The binder covers a mostly helical surface of a SiaC family regulatory phosphoprotein domain-containing protein from unclassified Bacteroidota. Acidic and nonpolar side chains line one part of this surface, while another carries basic residues and adjoins a loop with two tyrosines. The binder is a 121-residue nanobody. All structures and binding outcomes here are computed, and none is an experimental measurement.

Target sequence: MNAQIIEPTIQTPYICFDPHNNKFEISGKSLPEDADEFYKPLIKWLENYKKNPNKETNFNIKLDYYNTSSARYINTIIKVLANLSLTHKVKIFWYYREIDEDMQLMGEGYSESTGVDFELVEI

Starting nanobody: QVQLVESGGGLVQAGDSLRLSCAASGLTIRYYAVGWFRQAPGREREFVASIFGTGRITYGTDSVKGRFAISRDNAKNTMYLQMNSLKPEDTAVYYCAADLVPELTEEADYWGQGTQVTVSS

Co-folded model of the target and the binder:
């Protein structure tokens, strides 16, 4: 399965979905003008990845800032990963700055609600 | 099973106050954006107010912001909407909603069945 790599812009995050190197990352700022256009292909990519996934998936989420439409897609991505975790090992690394209590609580909430192995990484 | 149950609605006169409650089960409101929408007859449902876990509060309009106050009690897993200086235009069915996304929208995962608020002149 081909990697999905998108370079960051001032409004969109870095994306690296690379099964061969076992690297999965969303990082930076997510303020797309059209979140559907940016994220729907990524959701489709992940749904296809679930058909023949790696034995272990380590997924890094390191968002400095995001808008509401992006947050909804992050929620969807986590739900896709939670579904994968029912049959394969999945670990989510959730990064938050010490001063960003909202980001910390969001990661804690996803960890508790999904039961996925979350590692909350203070930065 | 997640369940949100509104209470505290009723018939009041203009200038009165009401306190709405939304009791949650099957989720821990501390982690959710929780809040209120309302729908008047013949109108689209509109956002009233929300609160997210660390106390970030958002109001839908300036007229609501000065008169309504959203709050929550995490120990009781319940949120509240204190509505003061009620006007006939506040007449609506009030719905509570919850979502893990920090800002509450019409796309929220969980909704209550609503409680009627009627404000007579």

Numbering is sequential along each chain and follows no antibody scheme. Initially, the binder's CDR1 lies against target L105, E108, G109 and E112, and CDR2 meets target E101 and D102. CDR3 spans target residues from Y66 to K79 and reaches M106, G109 and Y110.

Round 1 combines Y31I, R56T and D99H. Binder Y31 in CDR1 rests on target L105, E108, G109 and E112, R56 in CDR2 grazes target D102, and D99 in CDR3 forms a salt bridge with target R72. Predicted binding trails far behind that of the starting design. No reliable pose emerges, so losing the ring or the salt bridge is only a possible cause.

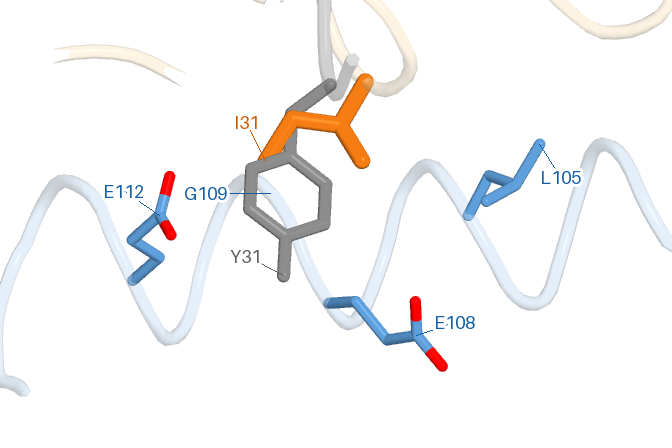
Y31I beside target L105, E108, G109 and E112, with the old side chain gray, the new one orange and target residues blue. In every panel, a dashed line is a polar contact in that particular model; some don't hold up in repeat predictions, and the text doesn't count them.

Round 2 makes G53Y, L100E and T105V. Binder G53 in CDR2 skims target L105; in CDR3, L100 lies against target G109 and Y110, and T105 hydrogen-bonds to target R72. We would expect much weaker binding than the starting design's. The placement is uncertain, though a charge may be poorly tolerated where leucine sat.

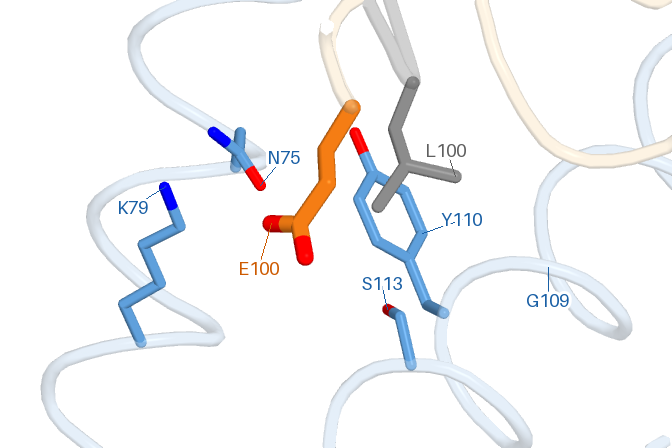
L100E with target N75, K79, G109, Y110 and S113.

Round 3 introduces T54S and R56N in CDR2. Binder T54 contacts target E101 and D102, hydrogen-bonding to the latter, which R56 only brushes. Modelled engagement of the target intensifies, and both changes carry forward. S54 keeps the E101 contact and makes backbone and side-chain hydrogen bonds to D102, which also bonds to N56. Compact polar groups appear to suit this carboxylate, although neither change is tested alone.

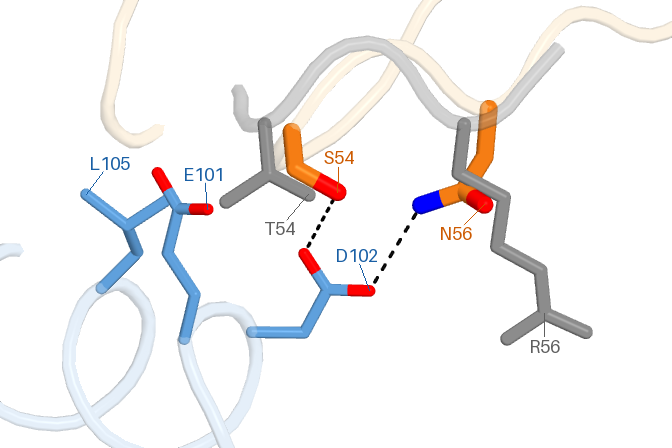
T54S and R56N with target E101, D102 and L105.

Round 4 changes the binder by Y31D, S54E and L100W, replacing its ring over target L105 to E112, its serine at target D102 and its leucine at target G109 and Y110. A large predicted impairment follows, with no dependable pose. The added acids may be repelled by this acidic surface, and tryptophan may be too bulky.

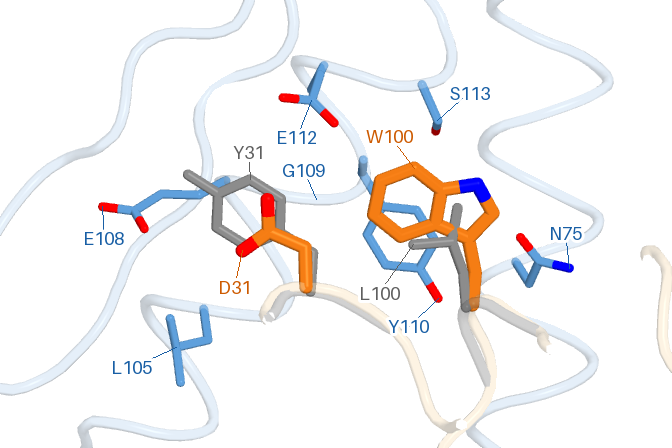
L100W and Y31D laid onto the earlier design's pose, with target N75, L105, E108, G109, Y110, E112 and S113.

Round 5 tests Y31R, Y32W and S54D. Binder Y31 covers the helix around target G109, its neighbour Y32 just reaches target S113, and S54 bonds to target D102. The variant is expected to bind far more loosely than the best design so far. It cannot be placed with confidence, but an aspartate facing D102 is a plausible liability.

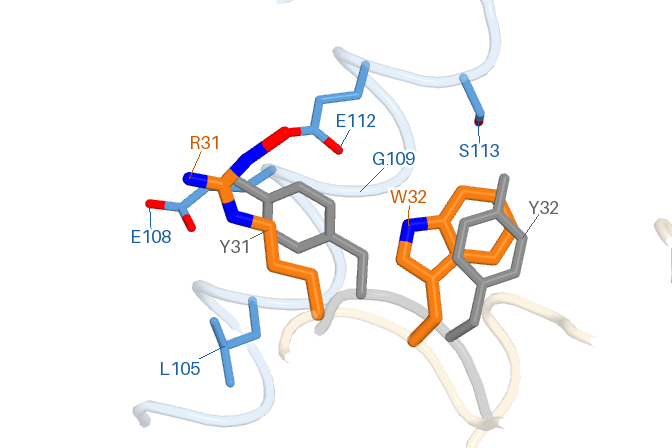
Y31R and Y32W with target L105, E108, G109, E112 and S113.

Round 6 pairs Y31G with N56S, altering the binder's ring on target L105, E108, G109 and E112 and its amide bonded to target D102. Computed binding deteriorates sharply. G31 only skims target L105 and M106, and S56 scarcely reaches D102. Lost ring packing and a lost hydrogen bond could both contribute.

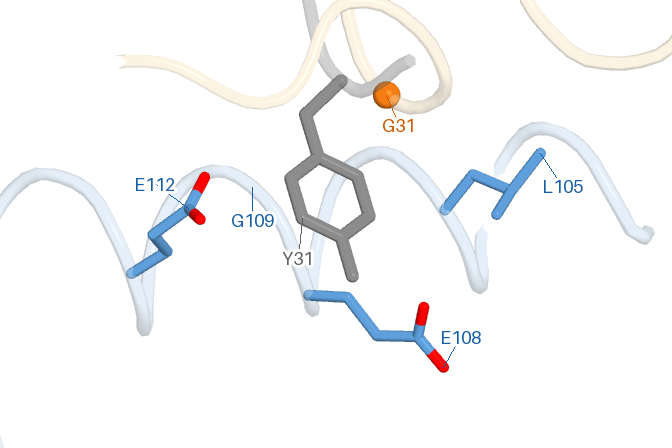
Y31G with target L105, E108, G109 and E112.

Round 7 makes E107D and D109S in CDR3. Binder E107 now only grazes target R72, while D109 forms a salt bridge with target K79. Predicted binding surpasses that of the best design so far, and both changes are kept. D107 makes a backbone hydrogen bond with R72, which S109 lightly touches. Binder L100 gains a backbone hydrogen bond to target Y110, and V101 meets target T68. The shorter side chains may let the loop settle in a way that outweighs the lost salt bridge.

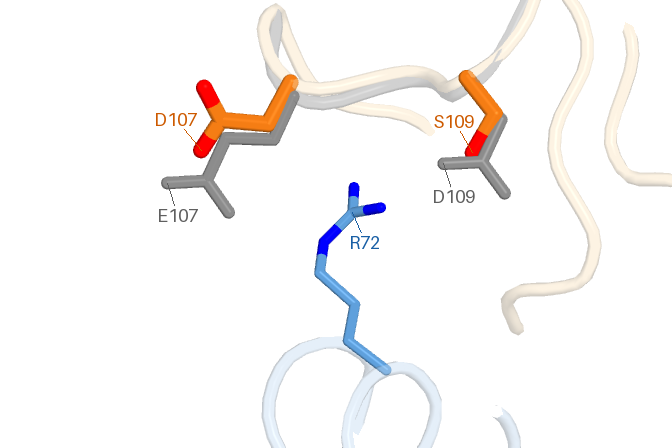
E107D and D109S with target R72, the old binder laid onto the new pose.

Round 8 introduces G53F and L100F. Binder G53 sits at the edge of target D102 and L105, and L100 rests on target G109 and Y110. Binding is expected to be much weaker. F53 contacts target D102, L105 and M106, and F100 adds target N75, but the backbone bond to Y110 disappears. The rings seem to gain contact by displacing existing interactions.

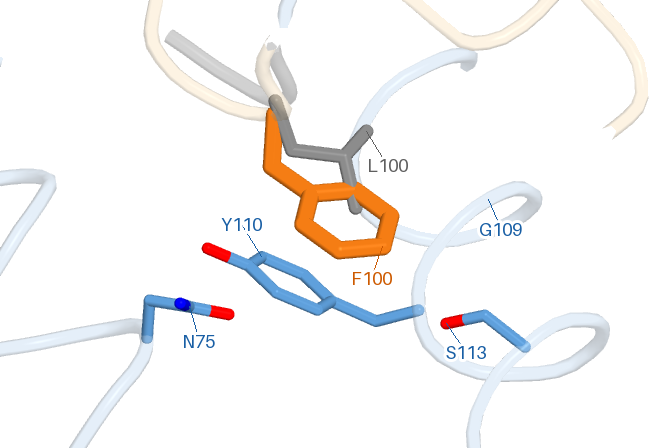
L100F with target N75, G109, Y110 and S113.

Round 9 combines T28N with the reversions D107E and S109D. Binder T28 in CDR1 hydrogen-bonds to target E112, while D107 and S109 lie at target R72. Computed engagement wanes. N28 hardly reaches E112, and although salt bridges to target R72 and K79 form, binder L100 loses its bond to target Y110. This suggests that the seating of CDR3 matters more than these charge pairs.

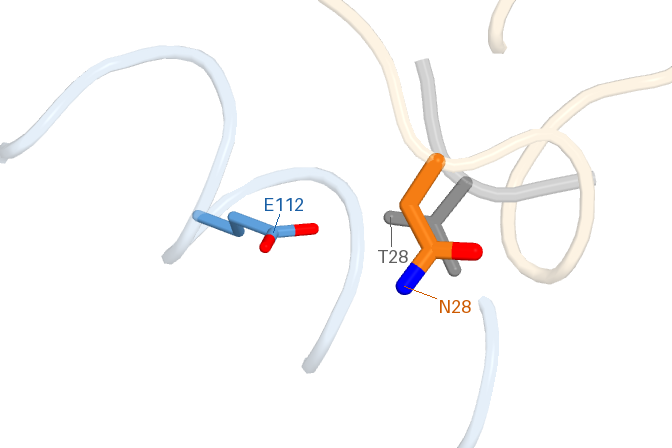
T28N with target E112.

Round 10 alters the binder by L27F, F52R and G53L. Binder L27 in CDR1 brushes target E112, F52 in CDR2 lies on target D102 and M106, and G53 skims target D102 and L105. The modelled result is severe impairment. F27 remains peripheral, R52 forms a salt bridge with D102, and L53 contacts L105 and M106. Binder N56 loses its D102 bond, possibly because CDR2 is crowded.

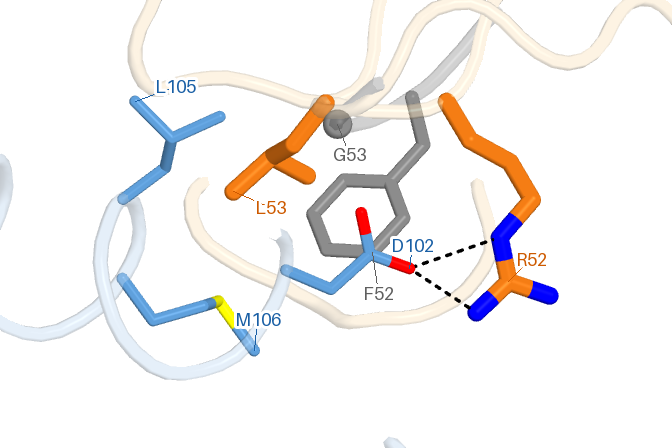
G53L and F52R with target D102, L105 and M106.

Round 11 tests Y31F and D99N, removing the hydroxyl from the binder's ring over target L105 to E112 and the charge paired with target R72. Predicted binding is looser than that of the best design so far. F31 retains the ring's contacts, whereas N99 has no stable partner and binder L100 loses its bond to target Y110. The contacts point toward D99N, though its effect is not isolated.

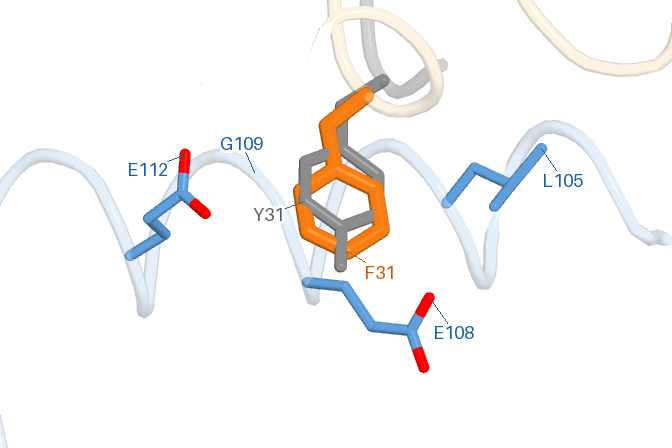
Y31F with target L105, E108, G109 and E112.

Round 12 makes L27A, S54N and D99E. Binder L27 grazes target E112, S54 bonds to target D102, and D99 pairs with target R72. Modelled binding worsens greatly. A27 loses contact, N54 bonds to target E101 instead, and E99 merely brushes target N75. Side-chain length appears to matter even when polarity or charge is preserved.

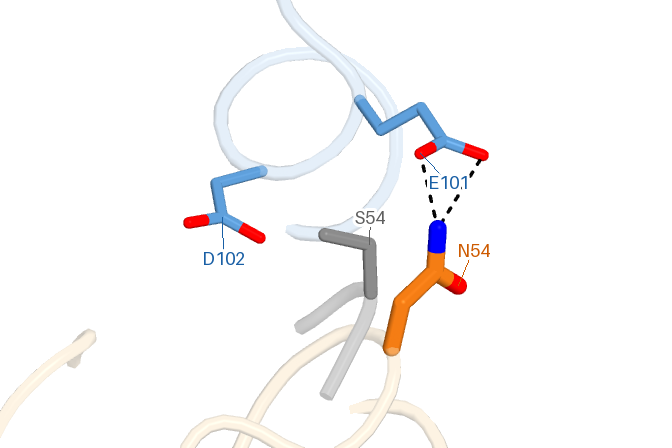
S54N with target E101 and D102.

Round 13 pairs G53N with V101F. Binder G53 lightly touches target D102 and L105, and V101 in CDR3 sits against target T68, A71 and R72. Predicted binding falls far behind that of the best design so far. N53 rests on L105, and F101 trades T68 for target N75. Binder N56 and L100 lose their hydrogen bonds, suggesting that added bulk shifts both loops.

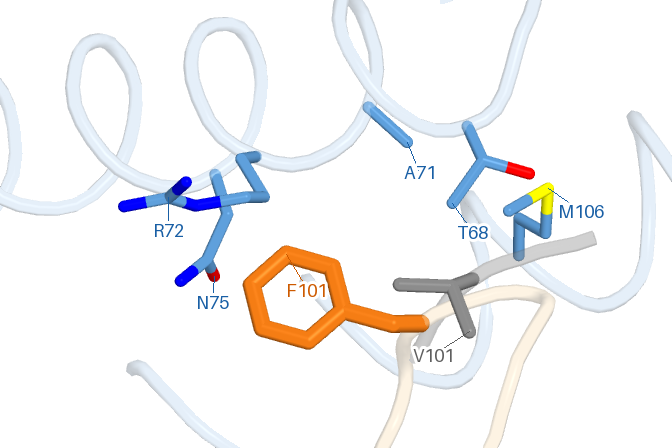
V101F with target T68, A71, R72, N75 and M106.

Round 14 introduces G53W and V101S at the same binder positions, next to target D102 and L105 and target T68, A71 and R72, respectively. We would expect far weaker binding. No trustworthy pose results; tryptophan may not fit, and serine may give up useful nonpolar contact.

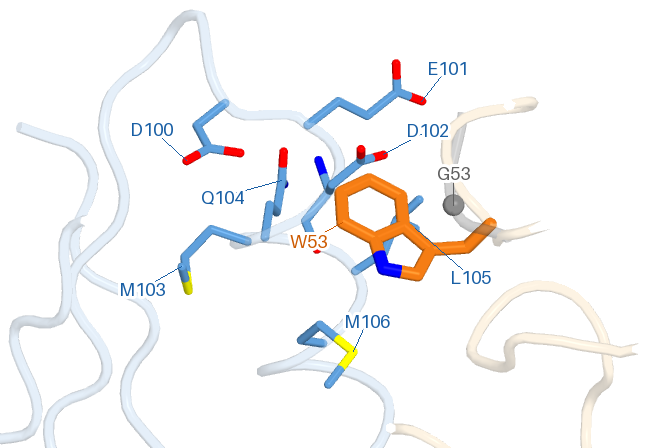
G53W laid onto the earlier design's pose, with target D100 through M106.

Round 15 combines Y31G and G53I, exchanging the binder's ring over target L105 to E112 and its glycine beside target D102 and L105. Modelled engagement drops steeply. The pose is too uncertain for contacts to explain this, although the result agrees with earlier variants at both positions.

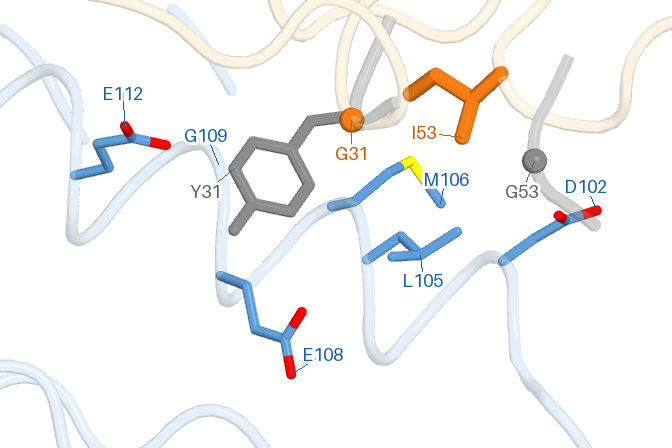
Y31G and G53I with target D102, L105, M106, E108, G109 and E112.

Round 16 changes the binder by T28N, V34L and T105S. Binder T28 hydrogen-bonds to target E112 and T105 to target R72, while V34 in CDR1 has no lasting target contact. What follows is a predicted enhancement, and all three changes are retained. N28 only grazes E112, L34 stays off the interface, and S105 bonds to target T68. Backbone hydrogen bonds appear between binder G53 and target D102 and between binder L100 and target Y66, while N56 releases D102. A reseating of the loops may be responsible. T28N also occurs in the unfavorable round 9, and no single change can take the credit.

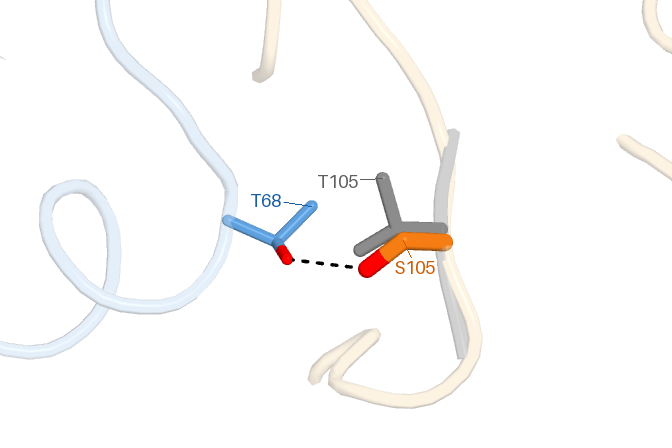
T105S with target T68, the old binder laid onto the new pose.

Round 17 tests G53R, V101W and P102M. Binder G53 bonds to target D102, V101 contacts target Y66 and T68, and P102 lies against target Y65, Y66 and M106. Binding is expected to be much looser than in the best design so far. R53 forms a salt bridge with D102, but binder S54 loses its bonds there. W101 moves to target A71, R72 and N75, and M102 loses Y65. The larger residues probably disrupt a close fit.

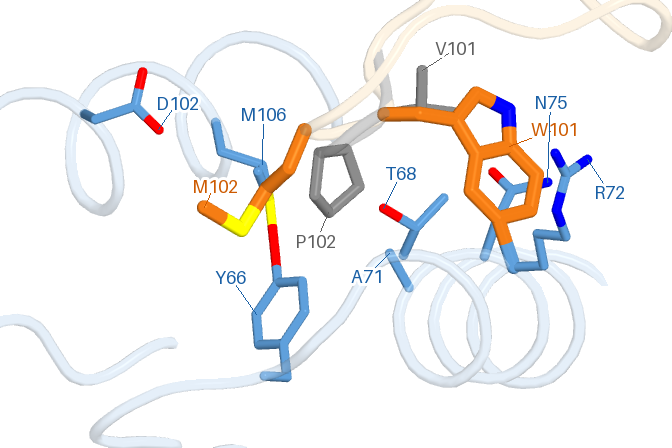
V101W and P102M with target Y66, T68, A71, R72, N75, D102 and M106, the old binder laid onto the new pose.

Round 18 makes L100H and E103M in CDR3. Binder L100 contacts target M106, G109 and Y110, with backbone bonds to target Y66 and Y110, and E103 hydrogen-bonds to target Y65. Binding is predicted to deteriorate substantially. H100 keeps the packing but exchanges those bonds for one to the M106 backbone, and M103 makes a backbone bond with target T68. The lost bonds to the target's tyrosines may account for the decline.

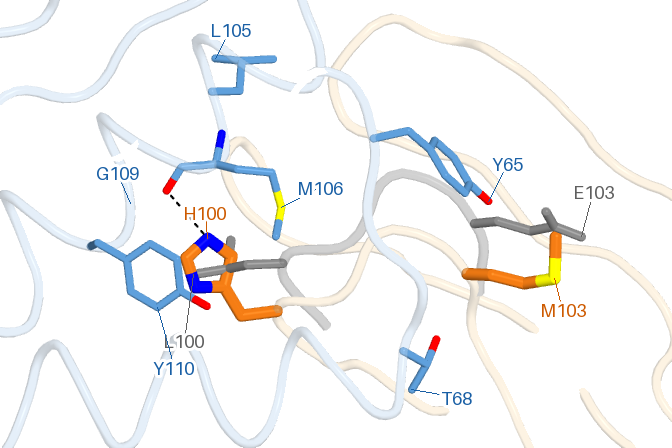
L100H and E103M with target Y65, T68, L105, M106, G109 and Y110.

The best design overall comes from round 16. It carries T28N, V34L, T54S, R56N, T105S, E107D and D109S, has a confidently modelled interface, and is predicted to bind far better than the starting nanobody.

Final nanobody: QVQLVESGGGLVQAGDSLRLSCAASGLNIRYYALGWFRQAPGREREFVASIFGSGNITYGTDSVKGRFAISRDNAKNTMYLQMNSLKPEDTAVYYCAADLVPELSEDASYWGQGTQVTVSS

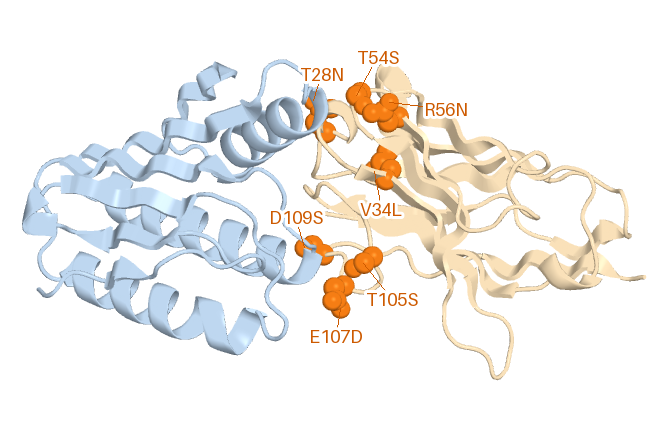
The final complex, with the target pale blue, the binder pale orange and side chains that differ from the start as orange spheres.

The predictions favor an aromatic ring at binder position 31 over target L105 to E112, with binder R30 paired to target E108. Around target D102 they favor F52 followed by a compact G53 and a hydrogen-bonding S54. In CDR3, the modest nonpolar side chains of L100, V101 and P102 carry the packing across target Y65, Y66, T68, M106, G109 and Y110, while polar E103 and S105 bond to target Y65 and T68.

The predictions disfavor variants that enlarge binder G53, remove the ring at 31, put acids at 54 or place aromatic residues at 100 or 101. Variants replacing binder D99 also fare worse, although its salt bridge is absent from the final interface. Because every round combines changes, these preferences remain inferences. Overall, a close fit with backbone hydrogen bonds appears to serve this target better than added bulk or extra salt bridges.